The target is a bacterial DUF433 domain-containing protein.

Target sequence: MATAGEADLSRITVVPGQRSGQPCIRGLRVTVWDVLDMLASGMTEDEILRDYPYLEKADFPAVYAYASQTGRERILR

Starting binder sequence: SKYMLKAAEKFLKLGKEFAPKVPKEFAEKALKEIRQFVEHVKKGKISEKGFPFAIIDIKSIFKENFGEEAVKAFEKLVKELEAQ

Folding the sequences together gives this model.
Amino acid sequence: MATAGEADLSRITVVPGQRSGQPCIRGLRVTVWDVLDMLASGMTEDEILRDYPYLEKADFPAVYAYASQTGRERILR
Amino acid sequence: SKYMLKAAEKFLKLGKEFAPKVPKEFAEKALKEIRQFVEHVKKGKISEKGFPFAIIDIKSIFKENFGEEAVKAFEKLVKELEAQ
Repeated sequence: MATAGEADLSRITVVPGQRSGQPCIRGLRVTVWDVLDMLASGMTEDEILRDYPYLEKADFPAVYAYASQTGRERILR
Repeated sequence: SKYMLKAAEKFLKLGKEFAPKVPKEFAEKALKEIRQFVEHVKKGKISEKGFPFAIIDIKSIFKENFGEEAVKAFEKLVKELEAQ
């Protein structure tokens, strides 16, 4: 990941009882996986921000870093 | 869209059917979230591209506050709406 817009993993939260304990964004009900699935479906970051105005542009690098780290951990195990 | 509003209102109606079956705080929390969703649809704040993901969120609200019977009812309602 490039250092300009560096991911802030502290934006990723897990709240017991919320979204089955999946990683969410800053305590909101939007999960890391929701964001990735929306992007995979063809939505842009800007379109997502319009549907979820309480999200921030800086949340996306955190989502990507979290997913990348989690994916590498699975493969290395 | 008219389809999204119809769906959102049916989700609220279903939530109201399950509300008496659970403690008041769970029912009130769930219905508040579903009413907010209905208002967002009415104001055009939910895109058609984003709507399937909002359905996933509403489904999780049913699970968290009403339980698995409610999730099954919700899934059935979604299938019926998609068949129209």

The structures and binding effects described here are computed predictions, plausible but unmeasured.

Round 1 changes E to D at binder position 33, and the modelled interaction gets weaker. E33, in helix 2, only grazes target R29. A shorter acid may reach that arginine less easily, but the variant cannot be placed reliably on the target, so this is conjecture.

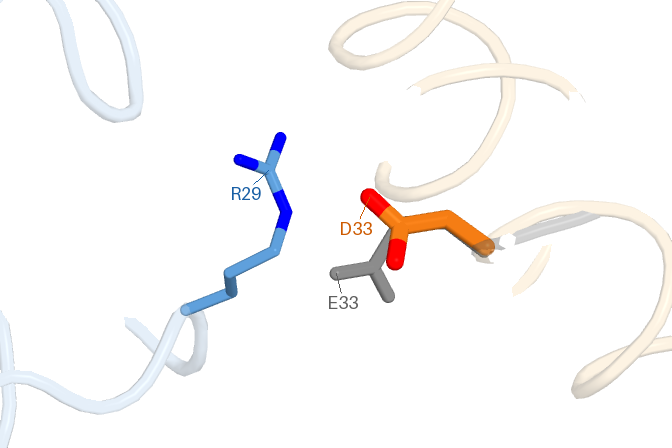
E (gray) to D (orange) at position 33, overlaid on the earlier pose, with target R29 (blue). The close-ups each come from a single predicted structure, whose polar contacts are dashed; the text goes by what most predictions agree on, which may be fewer bonds.

Round 2 changes G to I at position 50 of the starting binder, making the modelled interaction much weaker. G50, in helix 3, sits lightly against target M43 and D51. The variant has no dependable binding geometry, perhaps because a branched side chain crowds this spot.

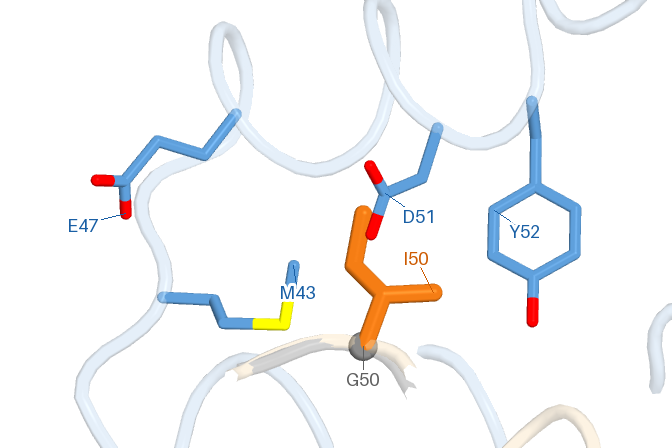
G to I at position 50, overlaid on the earlier pose, with target M43, E47, D51 and Y52.

In round 3, I to M at position 46 strengthens the modelled interaction. Where the loop residue I46 only brushes target D51, methionine packs against it. Binder H40 also gains a hydrogen bond to the D51 backbone and rests on target P53. The flexible, unbranched side chain may let the loop and helix 2 settle closer to the target. This variant becomes the working design.

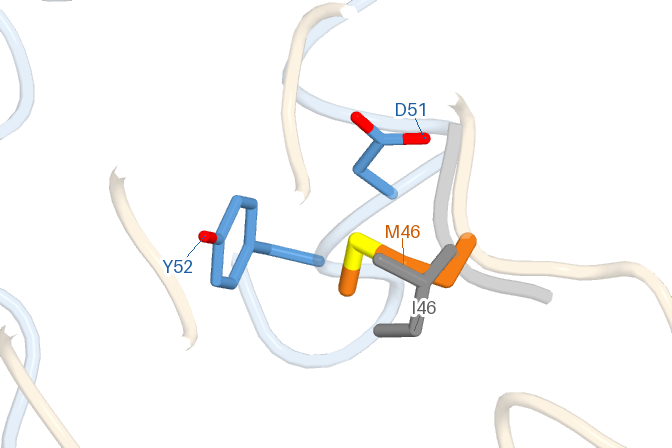
I to M at position 46, with target D51 and Y52.

Round 4 changes F to Y at position 37, and the modelled interaction gets much stronger. F37, in helix 2, has no lasting target contact, while tyrosine lightly touches target Y52 and Y54. Elsewhere, binder D57 gains packing against target R19, and binder E64 against target G17, although binder S60 loses its hydrogen bond to target R29. The tyrosine's own contacts seem too slight to explain the gain, so its added hydroxyl may help by adjusting how the binder sits. The working design now carries M46 and Y37.

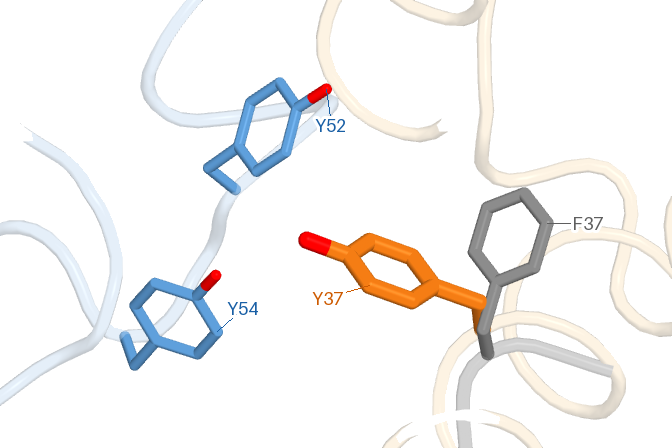
F to Y at position 37, with target Y52 and Y54.

With H to Q at position 40 in round 5, the modelled interaction stays about the same. Glutamine, also a hydrogen-bond donor, keeps the bond to the target D51 backbone but gives up the packing on target P53. Binder M46 loses its packing on target Y52, and binder G50 its backbone bond to D51. These losses appear tolerable, but the edit is not kept.

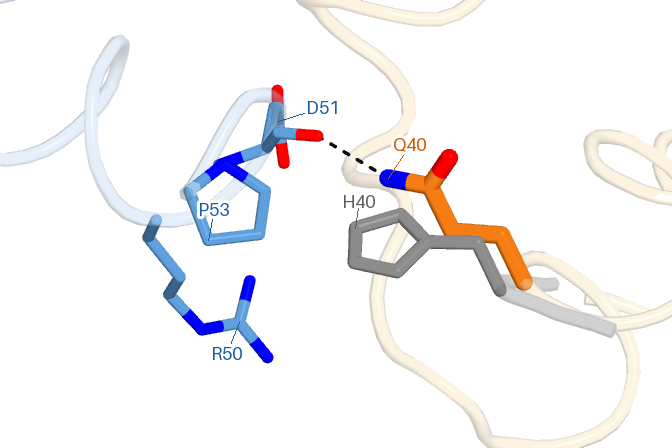
H to Q at position 40, with target R50, D51 and P53.

Round 6, F to N at position 53, leaves the modelled interaction much weaker. F53, in helix 3, lies against D37 and M38 on a target helix, whereas asparagine contacts and hydrogen-bonds to target D34. Binder S60 gains a bond to target R19, but binder G50 loses its backbone bonds to target D51 and Y52, and binder M46 comes off Y52. The new polar contacts apparently cannot replace a broad aromatic surface.

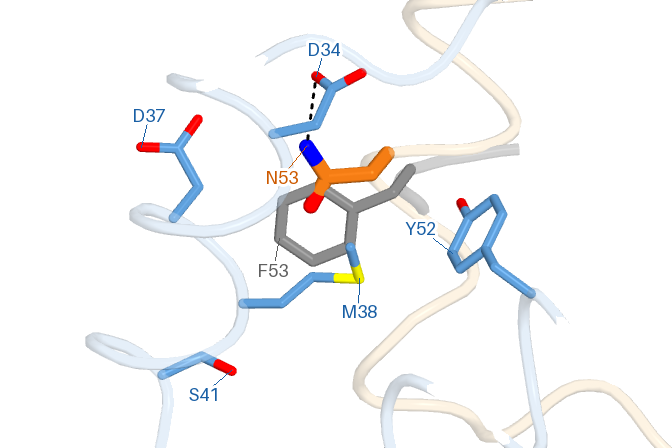
F to N at position 53, with target D34, D37, M38, S41 and Y52.

Round 7 applies G to I at position 50 to the current working design, and the modelled interaction weakens sharply. Glycine's backbone hydrogen bonds to target D51 and Y52 give way to isoleucine packing against target M38, M43, D51 and Y52. Meanwhile, binder H40 loses its hold on target D51 and P53, and binder M46 its packing on D51. The added bulk seems to act as a wedge, making contacts of its own while displacing its neighbours.

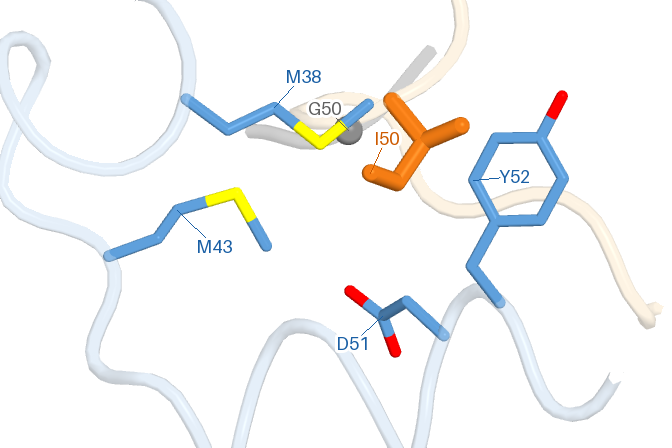
G to I at position 50, with target M38, M43, D51 and Y52.

In round 8, P to K at position 52 leaves the modelled interaction essentially unchanged. Neither residue makes sustained contact with the target from this helix 3 site, which probably explains the tolerance. Binder K49 gains a hydrogen bond to the backbone of target S41 without evident benefit, and the working design keeps proline.

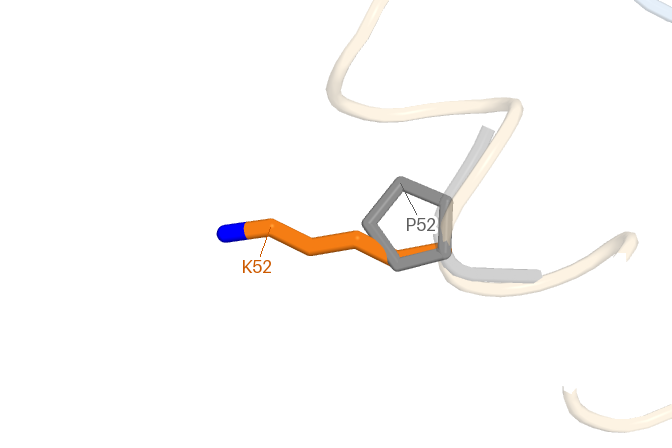
P to K at position 52, with no target residue near enough to draw.

Round 9 changes S to I at position 47, and the modelled interaction becomes much weaker. This loop serine hydrogen-bonds to target D51 through both its backbone and its side chain. Isoleucine has no hydroxyl to offer the carboxylate and takes more room, which may be why the variant finds no convincing placement.

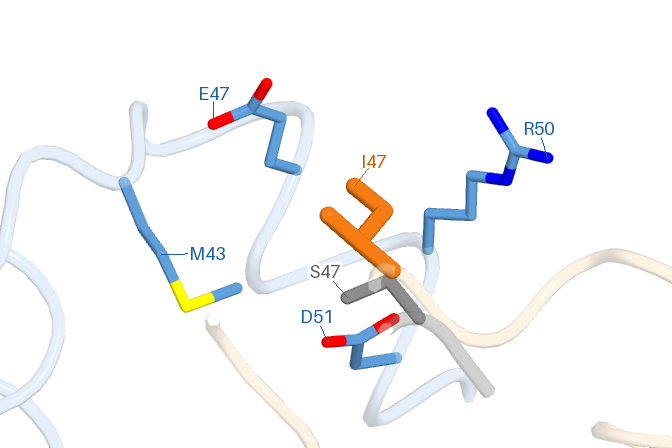
S to I at position 47, with target M43, E47, R50 and D51.

Round 10 brings K to Y at position 49 and a weaker modelled interaction. Both residues pack against target M43 from the binder loop, so the contacts do not explain the decline. Losing a positive charge near target E47, the lysine's salt-bridge partner in the starting design, may contribute.

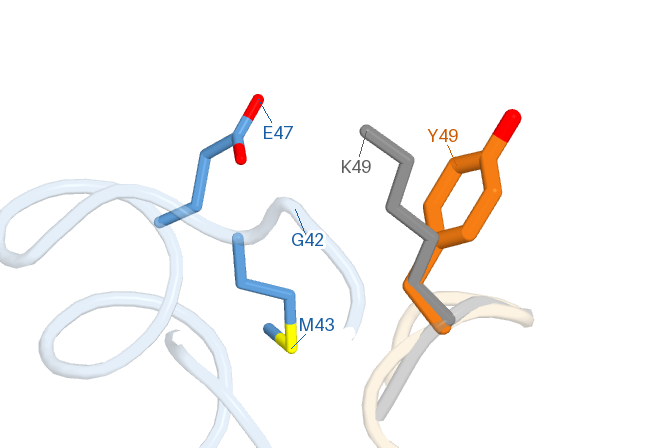
K to Y at position 49, with target G42, M43 and E47.

In round 11, S to R at position 47 greatly weakens the modelled interaction, and the binding geometry becomes uncertain. Although arginine complements the charge of target D51, it is probably too long to reproduce serine's close hydrogen bonds. Together with the isoleucine result, this suggests a site suited to a small polar residue.

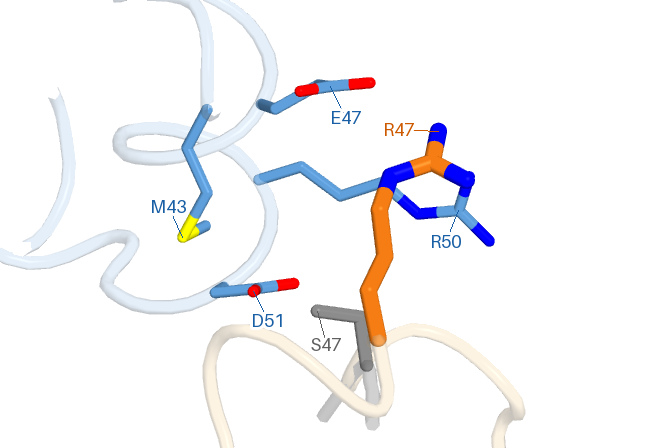
S to R at position 47, with target M43, E47, R50 and D51.

Round 12 changes E to F at position 64, and the modelled interaction gets far weaker. From helix 3, E64 packs against target G17 and Q18, hydrogen-bonds to the target R19 backbone and forms a salt bridge with target R29. Phenylalanine keeps none of these, and binder D57 also loses its packing and salt bridge with R19, while binder G50 loses its bond to target D51. Binder E33 now pairs with R29, and binder Y37 engages target Y52 and Y54 more closely, but these gains apparently cannot replace an acid beside the arginines.

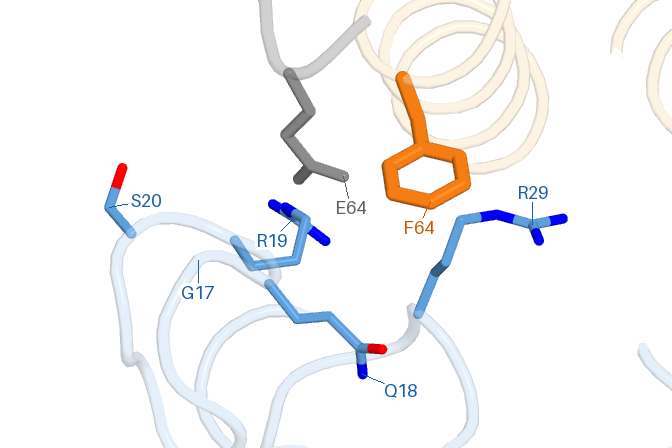
E to F at position 64, with target G17, Q18, R19, S20 and R29.

With G to Y at position 50 in round 13, the modelled interaction is much weaker, and no reliable arrangement emerges. As with isoleucine, the likely cause is size: a ring would obstruct the close approach that lets the glycine backbone bond to target D51 and Y52.

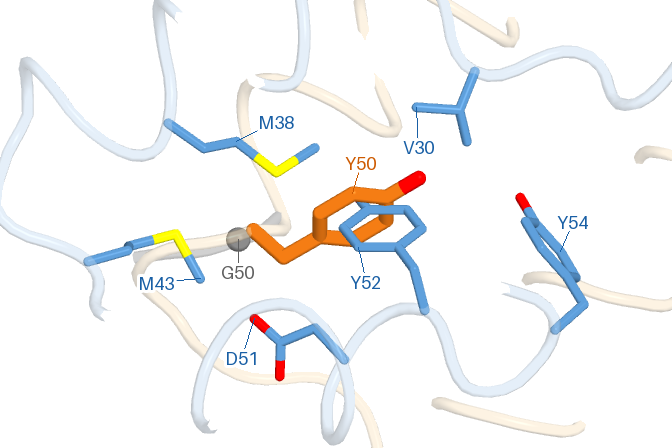
G to Y at position 50, overlaid on the earlier pose, with target V30, M38, M43, D51, Y52 and Y54.

Round 14, F to E at position 53, makes the modelled interaction far weaker and leaves the binder's placement in doubt. Glutamate removes the ring that covers target D37 and M38 and would bring negative charge near target D34 and D37. Since neutral asparagine also fares badly, loss of the ring is the simplest shared explanation.

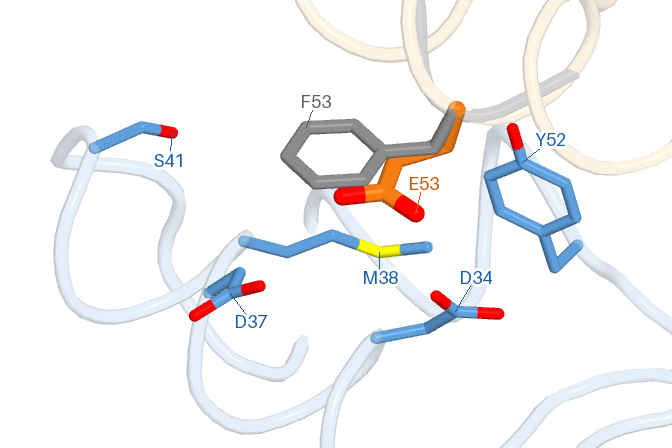
F to E at position 53, overlaid on the earlier pose, with target D34, D37, M38, S41 and Y52.

Round 15 changes K to L at position 45, and the modelled interaction holds roughly steady. Either loop residue only skims target R50 and D51, so charge seems to matter little at this edge of the interface. The working design retains lysine.

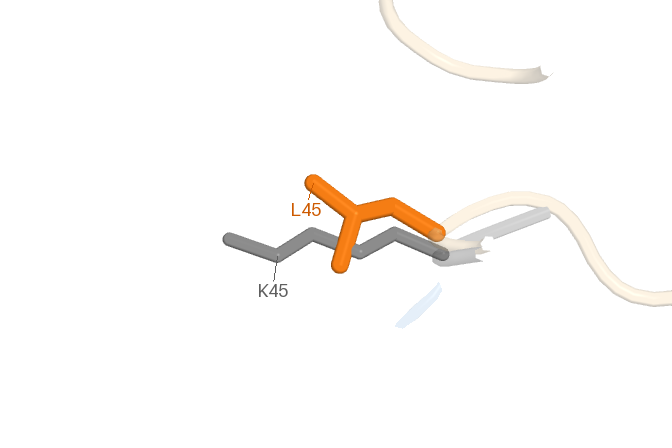
K to L at position 45, with no target residue near enough to draw.

In round 16, M to K at position 46 weakens the modelled interaction severely. Methionine nestles against target D51 and Y52 in the working design, whereas the lysine variant cannot be positioned with confidence. The site probably rewards nonpolar packing, and partly burying a charge may cost more than the nearby aspartate repays.

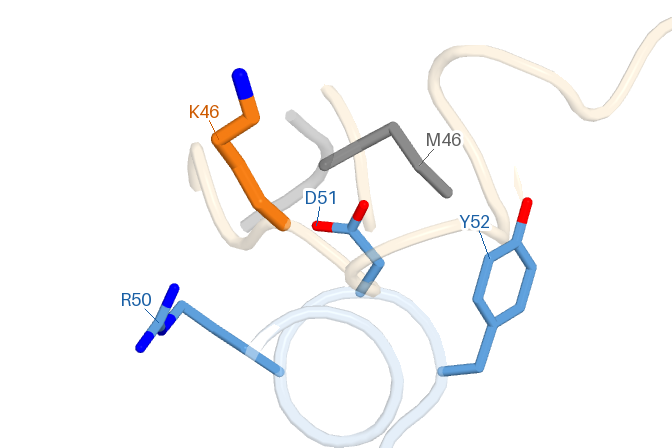
M to K at position 46, overlaid on the earlier pose, with target R50, D51 and Y52.

Round 17 changes S to E at position 60, with little effect on the modelled interaction. This helix 3 serine has only glancing contact with target R19 and R29, while glutamate packs against R19 and hydrogen-bonds to target S20. The cost of ordering and desolvating a longer side chain may cancel those gains. The edit is not carried forward.

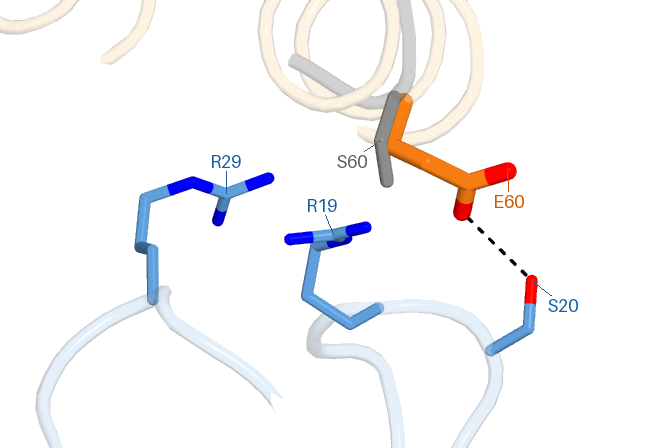
S to E at position 60, with target R19, S20 and R29.

Round 18, G to R at position 50, gives a much weaker modelled interaction. No trustworthy complex emerges in place of the one in which glycine bonds to target D51 and Y52. Aliphatic, aromatic and charged replacements all fare poorly here, pointing to a shortage of space.

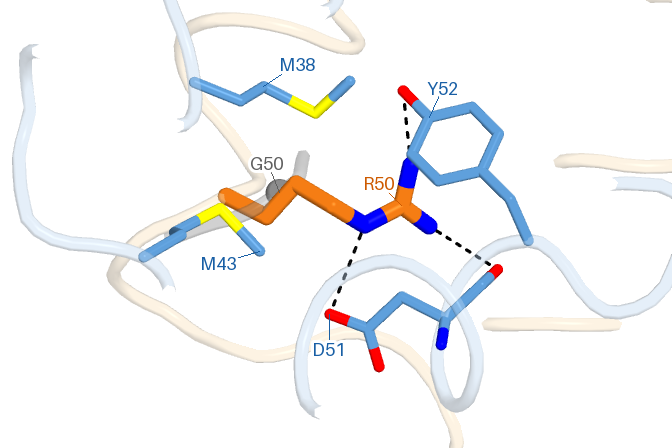
G to R at position 50, with target M38, M43, D51 and Y52.

Round 19 changes A to G at position 54, and the modelled interaction gets much weaker. A54 hydrogen-bonds to target Y52 through its backbone. Glycine could in principle do the same, yet the variant has no well-defined placement. Removing the methyl group may loosen helix 3 where it must present that backbone.

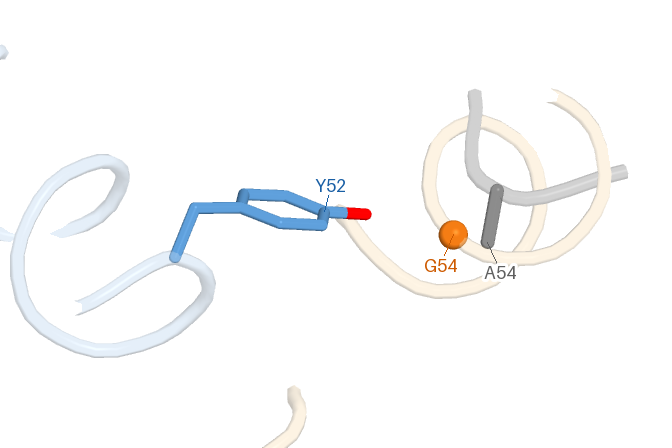
A to G at position 54, with target Y52.

The best design overall is the working design from round 4, combining I to M at position 46 with F to Y at position 37. Its modelled interaction is much stronger than that of the starting binder, and its interface is predicted with confidence.

Final binder sequence: SKYMLKAAEKFLKLGKEFAPKVPKEFAEKALKEIRQYVEHVKKGKMSEKGFPFAIIDIKSIFKENFGEEAVKAFEKLVKELEAQ

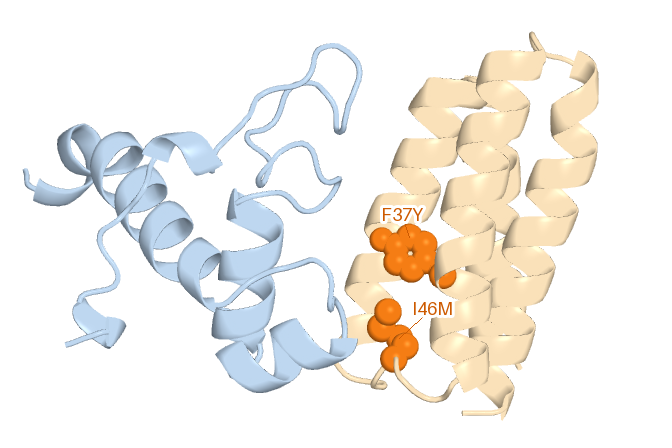
The final complex, with the target pale blue, the binder pale orange and the edited side chains M46 and Y37 as orange spheres.

The predictions favor a binder that fits closely around target D51 and Y52, using methionine at 46 for packing, serine at 47 for short hydrogen bonds, and glycine at 50 and alanine at 54 for backbone contacts. Nearby, they prefer tyrosine to phenylalanine at 37 and accept either histidine or glutamine as the donor at 40. They also favor phenylalanine at 53 against target D37 and M38, and lysine at 49 beside target M43. Target R19 and R29 are met by the binder's acidic E64 and D57, with binder I61 packing on R29, although only E64 among these is tested by an edit.

The changes to avoid, by these predictions, are bulk at binder positions 47 or 50, lysine at 46, polar replacements at 53, glycine at 54, aromatic residues at 49 or 64, and a shorter acid at 33. Positions 45, 52 and 60 tolerate the substitutions tried but gain nothing clear from them.